# Editing a nanobody against a bacterial pyridoxamine 5'-phosphate oxidase N-terminal domain-containing protein

The surface this nanobody covers is built mostly from β-strands, with a short helix and loops at its edge. It offers hydrophobic side chains, small polar groups and exposed backbone. The target is a bacterial pyridoxamine 5'-phosphate oxidase N-terminal domain-containing protein, and the sequence shown may be just one domain of it.

Target sequence: MNQLISKIIQHEGAATIVTYSGGEPHLTATWNSYIELDKTGQLLIPAGGYHKTESNINSGSKLIMLIASKEVAGKQGMGTGLRLTGSAVFVAEGNVFNKTKNRFNWARAVLVFTVEKIEQLI

Starting nanobody (VHH): QVQLQESGGGLVQPGGSLRLSCAASGSISSLSVIGWYRQDPGKGRELVALINSGGSIAYAGSVKGRFTISRDNAKNTVYLEMSSLKPEDTAVYYCNAIRLGRSGYIQRFWGQGTQVTVSS

The predicted pose of the binder on its target:
């Protein structure tokens, strides 16, 4: 489990999500406070919309996520950010979805992000 | 309602520099993610640089070390400083922003674009 990810998402901020369709990027976002790091090291994000993001993922796109906090120490003082790259799936049933739905009643699915690469940007 | 207006494009020789500006009609402090994209003739739109409200910055590999994104909340403006420009940087540059709301609500805004031409 990456402790730096956990520290960053404990502080509110926007997290950027990027996927691609044939080289065309699609940006969306979530709040750090919405992200849950599970015991297996996956990131769980409630999905209300994200339909284009889901379409891109289903067509084979990787997911890039940028998270940051000015309240976590980085390489050069206070403030750090990470680029996370990996694969994702949308889950609309089962225990993970039910838990997420209880917390976020507007969620139609959970974006389950498996991090494969971590780059500390600052 | 946020409107984005790019400026600062133009014709420049290889090796030259330009600064692009993206002025917002509303407060950029409410914008969660702001980025620059470019579209080459005959190619799809490429993400060039982005900055989020937490200060995290990302660059395309092709511009890393040459381009710098920054934001000035007091002026409601995001900048793209471009140096060591190459002919392959020729494109229309677009500013894009995302505002996160409550309950998964997301708004997206695009500017009209500004032309950058790098020609010997």
């Amino acid at each position: 489990m990456n402790q730096l990810i956990s520290k960053i998402i404990q502080h509110e901020g926007a997290a950027t999500i990027v996927t691609y369709s044939g080289g065309e990027p699609h940006l969306t976002a979530t709040w750090n406070s919405y992200i849950e790091l599970d015991k297996t090291g996956q990131l769980l994000i409630p999905a209300g919309g994200y339909h284009k993001t889901e379409s891109n993922i289903n067509s084979g796109s990787k997911l890039i996520m940028l998270i940051a906090s000015k309240e976590v120490a980085g390489k050069q003082g206070m403030g750090t950010g990470l680029r996370l790259t990996g694969s994702a799936v949308f889950v609309a049933e089962g225990n993970v979805f039910n838990k997420t739905k209880n917390r976020f009643n507007w969620a139609r699915a959970v974006l389950v992000f498996t991090v494969e690469k971590i780059e500390q940007l600052i | 309602q946020v409107q984005l207006q790019e400026s600062g494009g133009g014709l420049v020789q290889p090796g030259g520099s330009l600064r692009l500006s993206c002025a917002a009609s509303g407060s950029i402090s409410s914008l969660s993610v702001i980025g620059w994209y470019r579209q080459d003739p005959g190619k799809g739109r490429e993400l060039v640089a982005l900055i989020n409200s937490g200060g995290s910055i990302a660059y395309a590999g092709s511009v890393k070390g040459r381009f710098t994104i920054s934001r000035d909340n007091a002026k409601n403006t995001v900048y793209l400083e471009m140096s060591s420009l190459k002919p392959e940087d020729t494109a229309v540059y677009y500013c894009n922003a995302i505002r996160l709301g409550r309950s998964g609500y997301i708004q997206r805004f695009w500017g009209q674009g500004t032309q950058v031409t790098v020609s010997s």

All structures and binding effects here are computational estimates, still to be confirmed by experiment. Numbering runs sequentially along each chain and follows no antibody scheme.

At the start, the binder's framework residues Tyr37 and Leu47 rest on target Pro25 and Leu27. CDR1 meets target Thr16, CDR2 reaches target Ala14 and Leu66, and CDR3 follows the target strand from His26 to Trp31, extending to Tyr50 and Trp106. Each variant is compared with the working design, the best so far, and edited residues always belong to the binder.

## Ile106→Thr and Arg108→Ala

Together, Ile106→Thr and Arg108→Ala are predicted to weaken binding. In CDR3, Ile106 lies against target Tyr50, while Arg108 hydrogen-bonds to target His26, Thr28 and the Leu27 backbone. Threonine only grazes the target, and alanine makes no lasting contact. Backbone hydrogen bonds appear at target Ile67 and Tyr34, but CDR2 loses contacts from Leu50 and Asn52. Removing arginine's long hydrogen-bond donor is a plausible cost, though the pair does not isolate it.

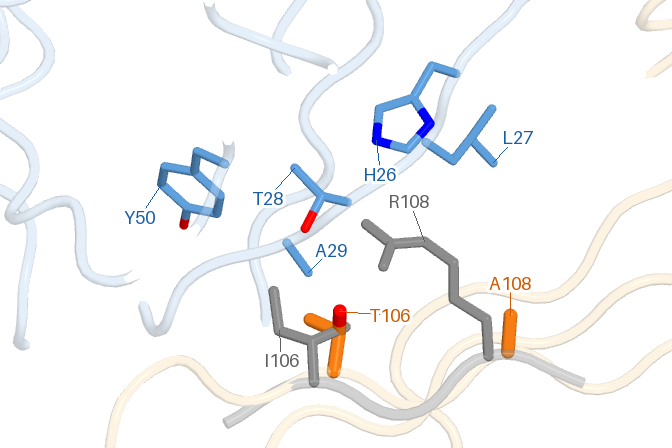
Ile106→Thr and Arg108→Ala near target His26, Leu27, Thr28 and Tyr50, with old side chains gray, new ones orange and target residues blue. Only one of the repeated predictions is pictured each time, with dashes for its possible hydrogen bonds; the text counts only contacts that most of the models share.

## Ser103→Arg

With Ser103→Arg, predicted binding is essentially unchanged. The CDR3 serine sits against target Trp106. Arginine keeps that contact and adds a hydrogen bond to target Asn105 and a backbone hydrogen bond with target Tyr34. These bonds may do little more than replace bonds to water, and the edit is not kept.

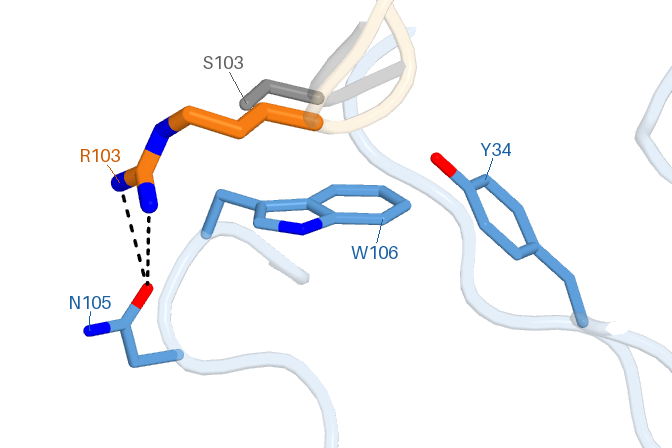
Ser103→Arg beside target Tyr34, Asn105 and Trp106.

## Gly104→Ser

The Gly104→Ser variant scores below the working design. Serine packs against target Trp106, which this CDR3 glycine only brushes. Elsewhere, binder Arg45 replaces Leu47 on target Pro25 and Ser56 reaches target Ala68, while Asn52 loses its bond to target Ala14 and Ile106 leaves target Tyr50. In this setting, the local gain may not pay for the rearrangement.

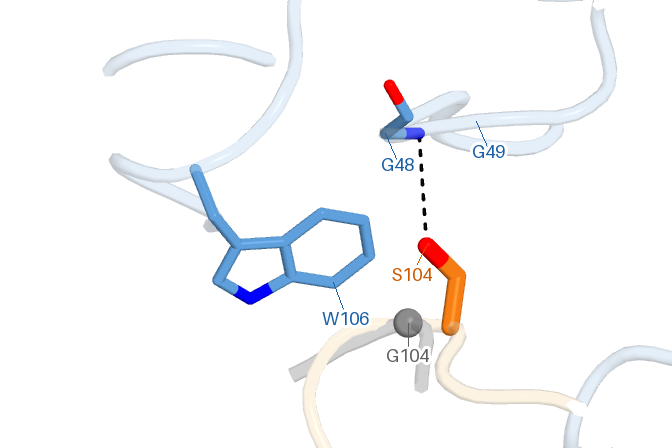
Gly104→Ser with target Gly48, Gly49 and Trp106.

## Leu50→His

Leu50→His is predicted to impair binding severely. The CDR2 leucine makes a hydrophobic contact with target Leu66. With histidine, the complex cannot be modelled reliably, so the new contacts are unknown. A rigid, polar ring probably fits poorly against this aliphatic patch.

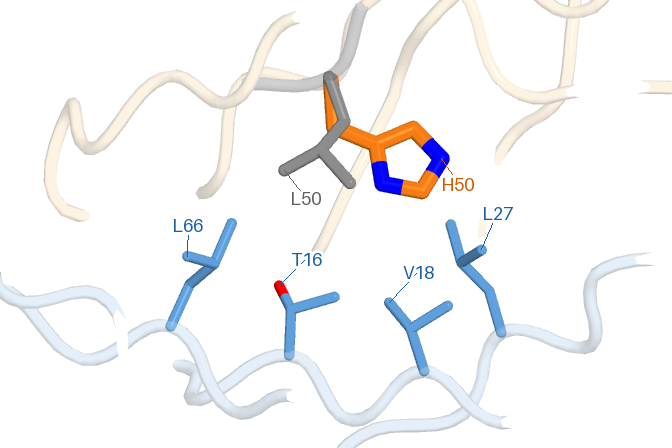
Leu50→His near target Thr16, Val18, Leu27 and Leu66, with the variant laid onto the earlier design's pose.

## Asn52→Thr, Ser56→Thr, Ala58→Leu and Ser103→Arg

These four edits are predicted to strengthen binding, and the variant becomes the working design. In CDR2, Thr52 gives up asparagine's hydrogen bond to the target Ala14 backbone and makes only light contact. Thr56 settles on target Leu66, which serine merely skirts, and Leu58 extends alanine's contact with Leu66 to target Arg83. In CDR3, Arg103 again engages target Tyr34, Asn105 and Trp106, while Ile106 moves from target Tyr50 to Ala29.

Since Ser103→Arg alone makes little difference, fuller nonpolar packing by CDR2 is a reasonable explanation, but no single edit can be credited.

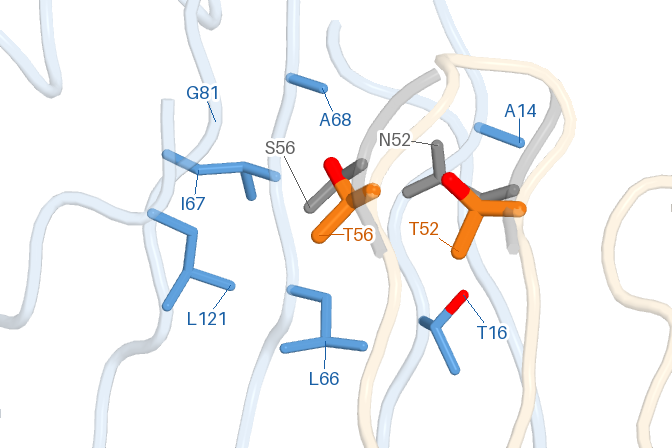
Ser56→Thr and Asn52→Thr near target Ala14, Thr16, Leu66 and Ala68.

## Ser32→Ala and Arg108→Gln

Predicted binding is sharply reduced by Ser32→Ala with Arg108→Gln. In CDR1, serine and alanine alike only skim target Ala14. The shorter Gln108 loses arginine's hydrogen bonds to target His26 and the Leu27 backbone. Binder Tyr37, Leu50 and Leu58 also lose packing on target Pro25, Leu66 and Arg83, respectively. The contacts point toward position 108, although both edits could contribute.

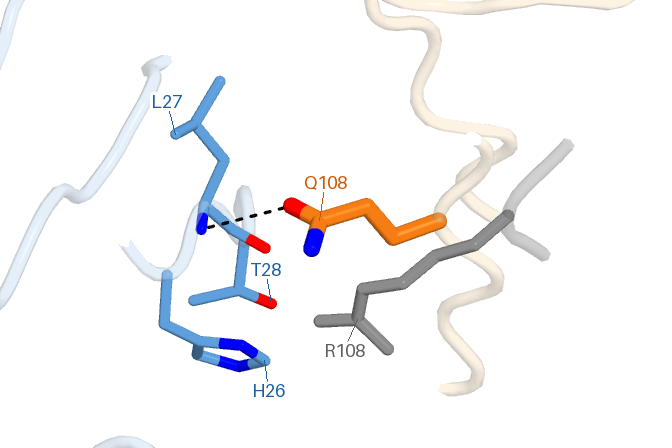
Arg108→Gln beside target His26, Leu27 and Thr28.

## Val33→Asn, Gly54→Asn, Thr56→Ser and Ile106→Ser

This combination scores far below the working design. In CDR1, Asn33 replaces valine's packing on target Thr16 with a hydrogen bond. Asn54 in CDR2, like glycine, hardly meets the target. The smaller serines at 56 and 106 give up packing on target Leu66 and Ala29, respectively. The binder shifts, and Leu58 leaves target Arg83. The new polar bond seems a poor exchange for so much nonpolar contact.

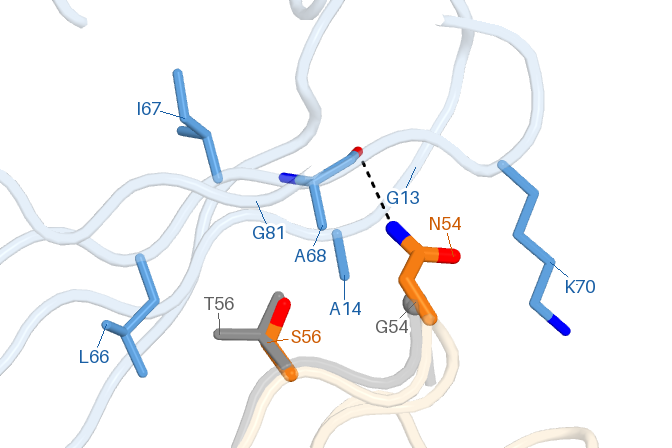
Thr56→Ser and Gly54→Asn near target Gly13, Leu66, Ala68 and Lys70.

## Leu58→Tyr and Gly101→Leu

The pair Leu58→Tyr and Gly101→Leu is predicted to diminish binding. Tyr58 covers target Leu66 and Arg83 as leucine does, and Leu101 in CDR3 preserves the backbone hydrogen bond to target Trp31. The added bulk finds no new partner, but the contacts do not explain the decline.

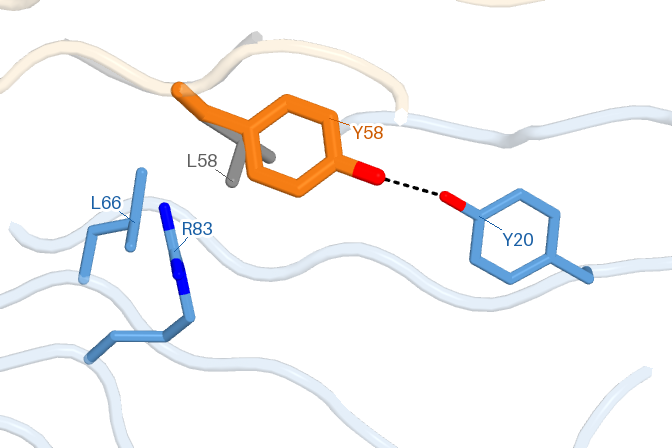
Leu58→Tyr with target Tyr20, Leu66 and Arg83.

## Leu50→Ile, Gly54→Pro, Ile106→Leu and Arg108→Phe

With these edits, predicted binding is greatly reduced. Ile50 keeps target Leu66 but trades Leu27 for Thr16. Pro54 stays at the margin, and Leu106 retains the contact with target Ala29. Phenylalanine's ring cannot reproduce the hydrogen bonds from Arg108 to target His26 and Leu27, and binder Tyr37 comes off target Pro25. Losing that polar anchor is a likely contributor.

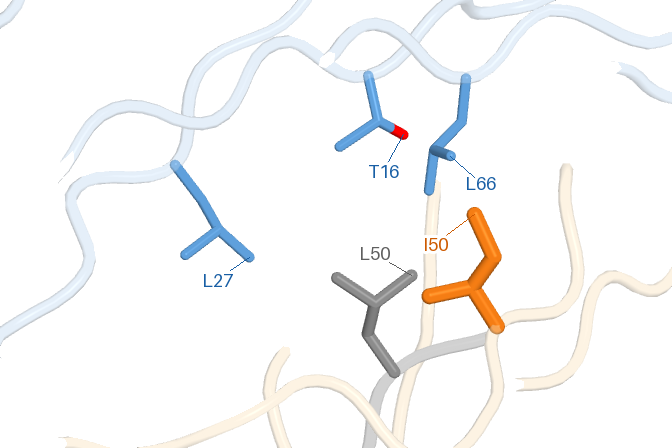
Leu50→Ile among target Thr16, Leu27 and Leu66.

## Leu50→Thr, Gly54→Ile, Leu58→Tyr and Ile106→Leu

This set is predicted to impair binding. Leu50 bridges target Leu27 and Leu66, whereas the shorter threonine reaches only Leu27. Ile54 gains packing on target Ala68 and Lys70, Tyr58 keeps leucine's partners, and Leu106 loosens from target Ala29. The added contact at the edge may not compensate for thinner packing nearer the center.

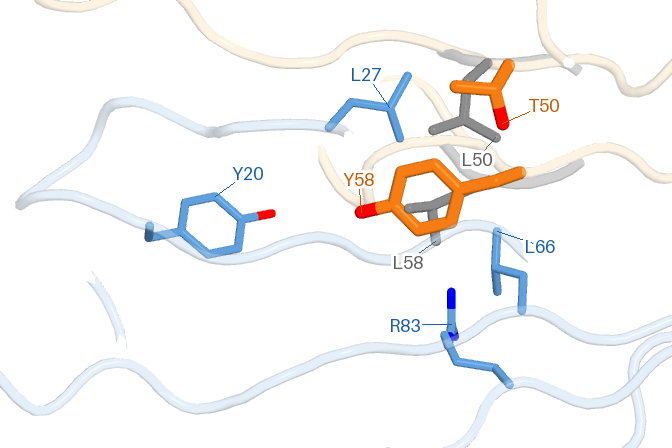
Leu58→Tyr and Leu50→Thr with target Tyr20, Leu27, Leu66 and Arg83.

## Arg108→Gln

On its own, Arg108→Gln is predicted to weaken binding. Glutamine packs on target Leu27 and keeps the hydrogen bond to its backbone, but loses the bond to target His26. The binder repositions: Arg45 engages target Tyr20 and Pro25, and Leu47 reaches target Leu66, while Tyr37 leaves Pro25 and Leu58 leaves target Arg83. This single edit suggests that arginine's reach and hydrogen bonding help hold the whole nanobody in register.

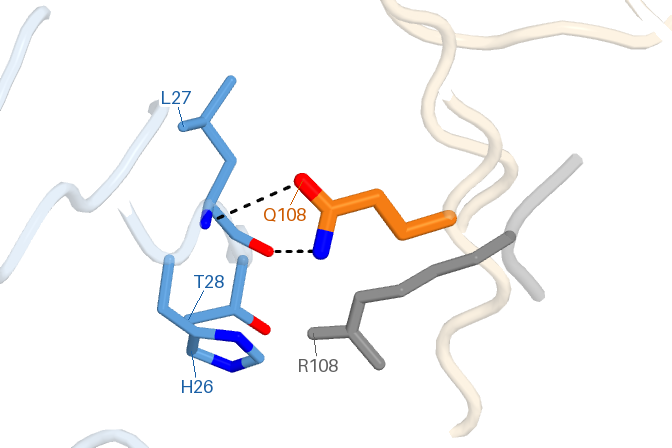
Arg108→Gln against target His26, Leu27 and Thr28.

## Leu100→Tyr and Gly104→Glu

Leu100→Tyr with Gly104→Glu scores far below the working design. In CDR3, Leu100 nestles among target Ala14, Ala29, Thr30 and Trp31. Tyrosine loses Thr30 but adds target Ala15 and a hydrogen bond to target Thr16. Glu104 packs along target Ala47 to Tyr50 and against Trp106, bonding to the backbone of Gly48 and Gly49.

Despite these additions, binder Arg108 loses its bond to target His26. The larger side chains may displace CDR3, and partly burying glutamate's charge could add a penalty.

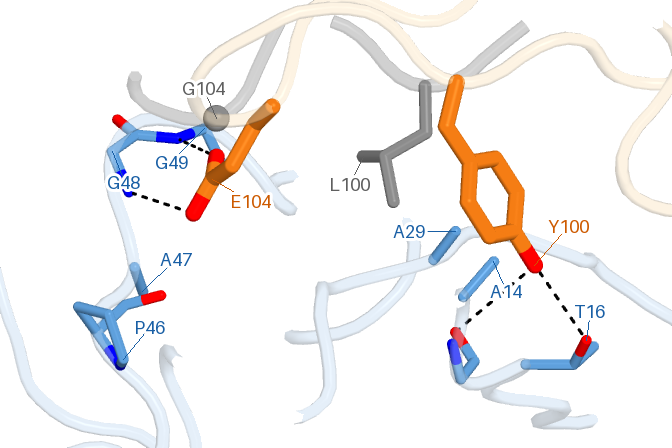
Leu100→Tyr and Gly104→Glu with target Ala14, Thr16, Ala29, Gly48 and Gly49.

## Gly54→Leu, Ile57→Tyr, Leu100→Phe and Ile106→Leu

Predicted binding is reduced with this group. CDR2 gains contacts: Leu54 lies along target Ala68 to Lys70, and Tyr57 packs on target Leu121 and forms a backbone hydrogen bond with target Arg83. Binder Thr56 and Leu58 also find new partners, though Leu50 leaves target Leu66.

In CDR3, Phe100 exchanges target Thr30 and Trp31 for Thr16 and Thr28, and Leu106 leaves target Ala29. As in the variant with Tyr100, Arg108 loses target His26, hinting that a ring at 100 disturbs the loop's fit along the strand.

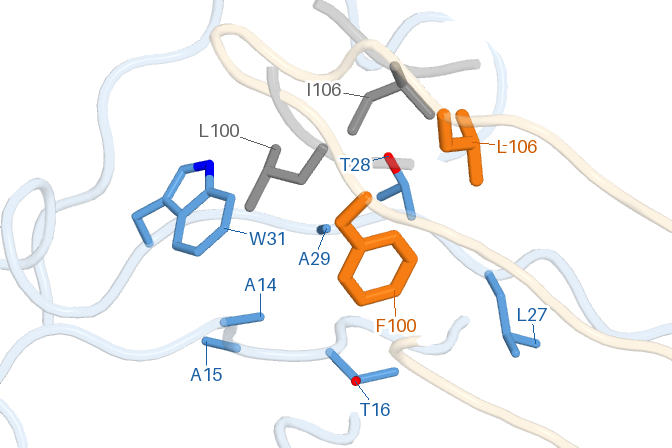
Leu100→Phe and Ile106→Leu near target Ala14, Thr16, Thr28, Ala29 and Trp31.

## Ile98→Leu

Ile98→Leu is predicted to boost binding and is carried into the working design. At this stage the CDR3 isoleucine packs only on target Leu27. Leucine covers both Leu27 and Thr28, and binder Thr56 gains contact with target Gly81. The two side chains are isomers, so moving the branch farther from the backbone probably improves the fit without adding bulk.

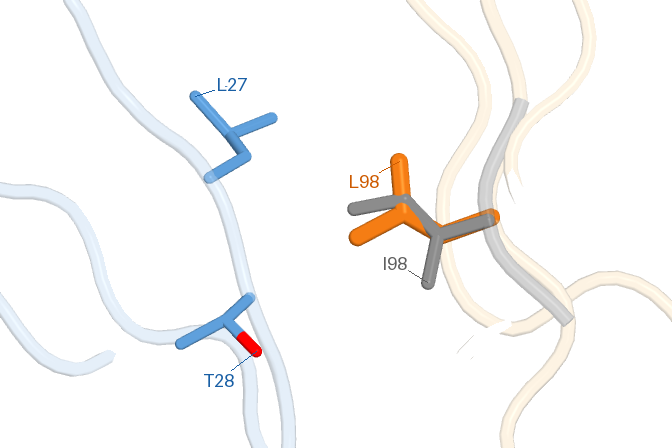
Ile98→Leu against target Leu27 and Thr28.

## Gly54→Arg and Gly104→Tyr

Gly54→Arg and Gly104→Tyr together are predicted to diminish binding substantially. Both glycines barely meet the target. Arg54 forms a backbone hydrogen bond with target Lys70, and Tyr104 packs on target Gly48 and Trp106. However, the binder shifts, pulling Val33 off target Leu27 and Thr56 off target Gly81. The large side chains may be accommodated only by unseating other contacts.

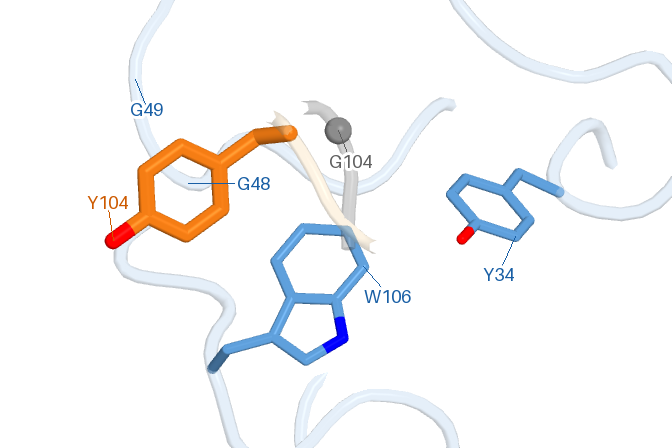
Gly104→Tyr near target Tyr34, Gly48, Gly49 and Trp106.

## Ser32→Ala and Gly104→Ser

With Ser32→Ala and Gly104→Ser, predicted binding is improved, and both edits are kept. Ala32, like serine, only brushes target Ala14 and Thr16. Ser104 hydrogen-bonds to target Thr30 and packs on target Tyr50, where glycine offers just glancing contact with target Tyr34 and Trp106.

In the starting design, the same Gly104→Ser edit scores lower and packs on target Trp106 instead. The intervening edits may place its hydroxyl more favorably, though a contribution from Ala32 cannot be excluded.

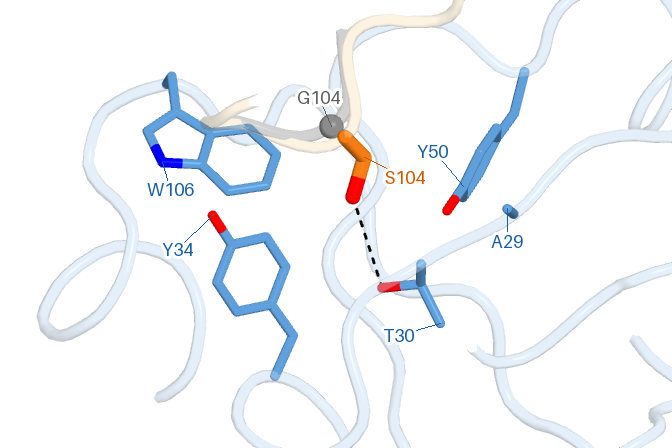
Gly104→Ser with target Thr30, Tyr34, Tyr50 and Trp106.

## The final design

The best design overall carries Ser32→Ala, Asn52→Thr, Ser56→Thr, Ala58→Leu, Ile98→Leu, Ser103→Arg and Gly104→Ser. It is predicted to bind far better than the start, with a confidently modelled interface.

Final sequence: QVQLQESGGGLVQPGGSLRLSCAASGSISSLAVIGWYRQDPGKGRELVALITSGGTILYAGSVKGRFTISRDNAKNTVYLEMSSLKPEDTAVYYCNALRLGRRSYIQRFWGQGTQVTVSS

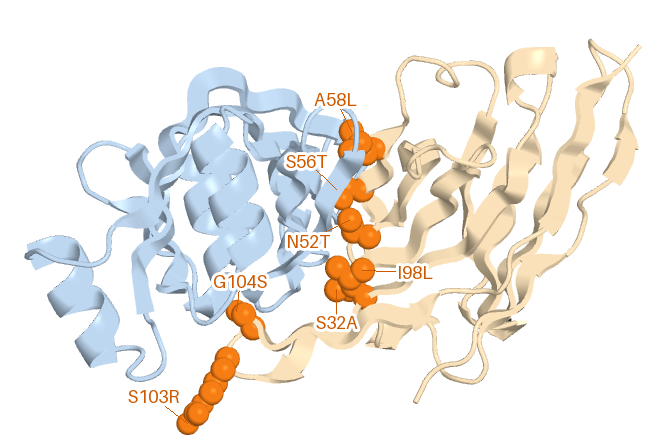
The whole final complex, with the target pale blue, the binder pale orange and side chains that differ from the start as orange spheres.

## What this target wants from a binder

The predictions favor a close-fitting CDR3 along the target strand from His26 to Trp31. Binder Leu98, Leu100 and Ile106 supply aliphatic packing, Gly101 pairs with target Trp31 through its backbone, and Arg108 bonds to target His26 and the Leu27 backbone. At the loop's tip, Arg103 meets target Tyr34 and Trp106, though it shows no predicted benefit alone. A small hydroxyl at 104 appears useful when it can reach target Thr30.

Beside CDR3, the predictions favor hydrophobic cover: binder Val33 and Leu50 on target Leu27, and Tyr37 and Leu47 on target Pro25. Compact threonines at 52 and 56 and leucine at 58 spread CDR2 across target Leu66, Gly81, Leu121 and Arg83.

The clearest changes to avoid are histidine at 50 and replacement of Arg108. Variants with rings at 100, large side chains at 104 or any tested replacement of Gly54 also score lower, although always alongside other edits. Across this surface, the predictions favor modest changes of shape that preserve the strand contacts over bulk that adds new contacts at their expense.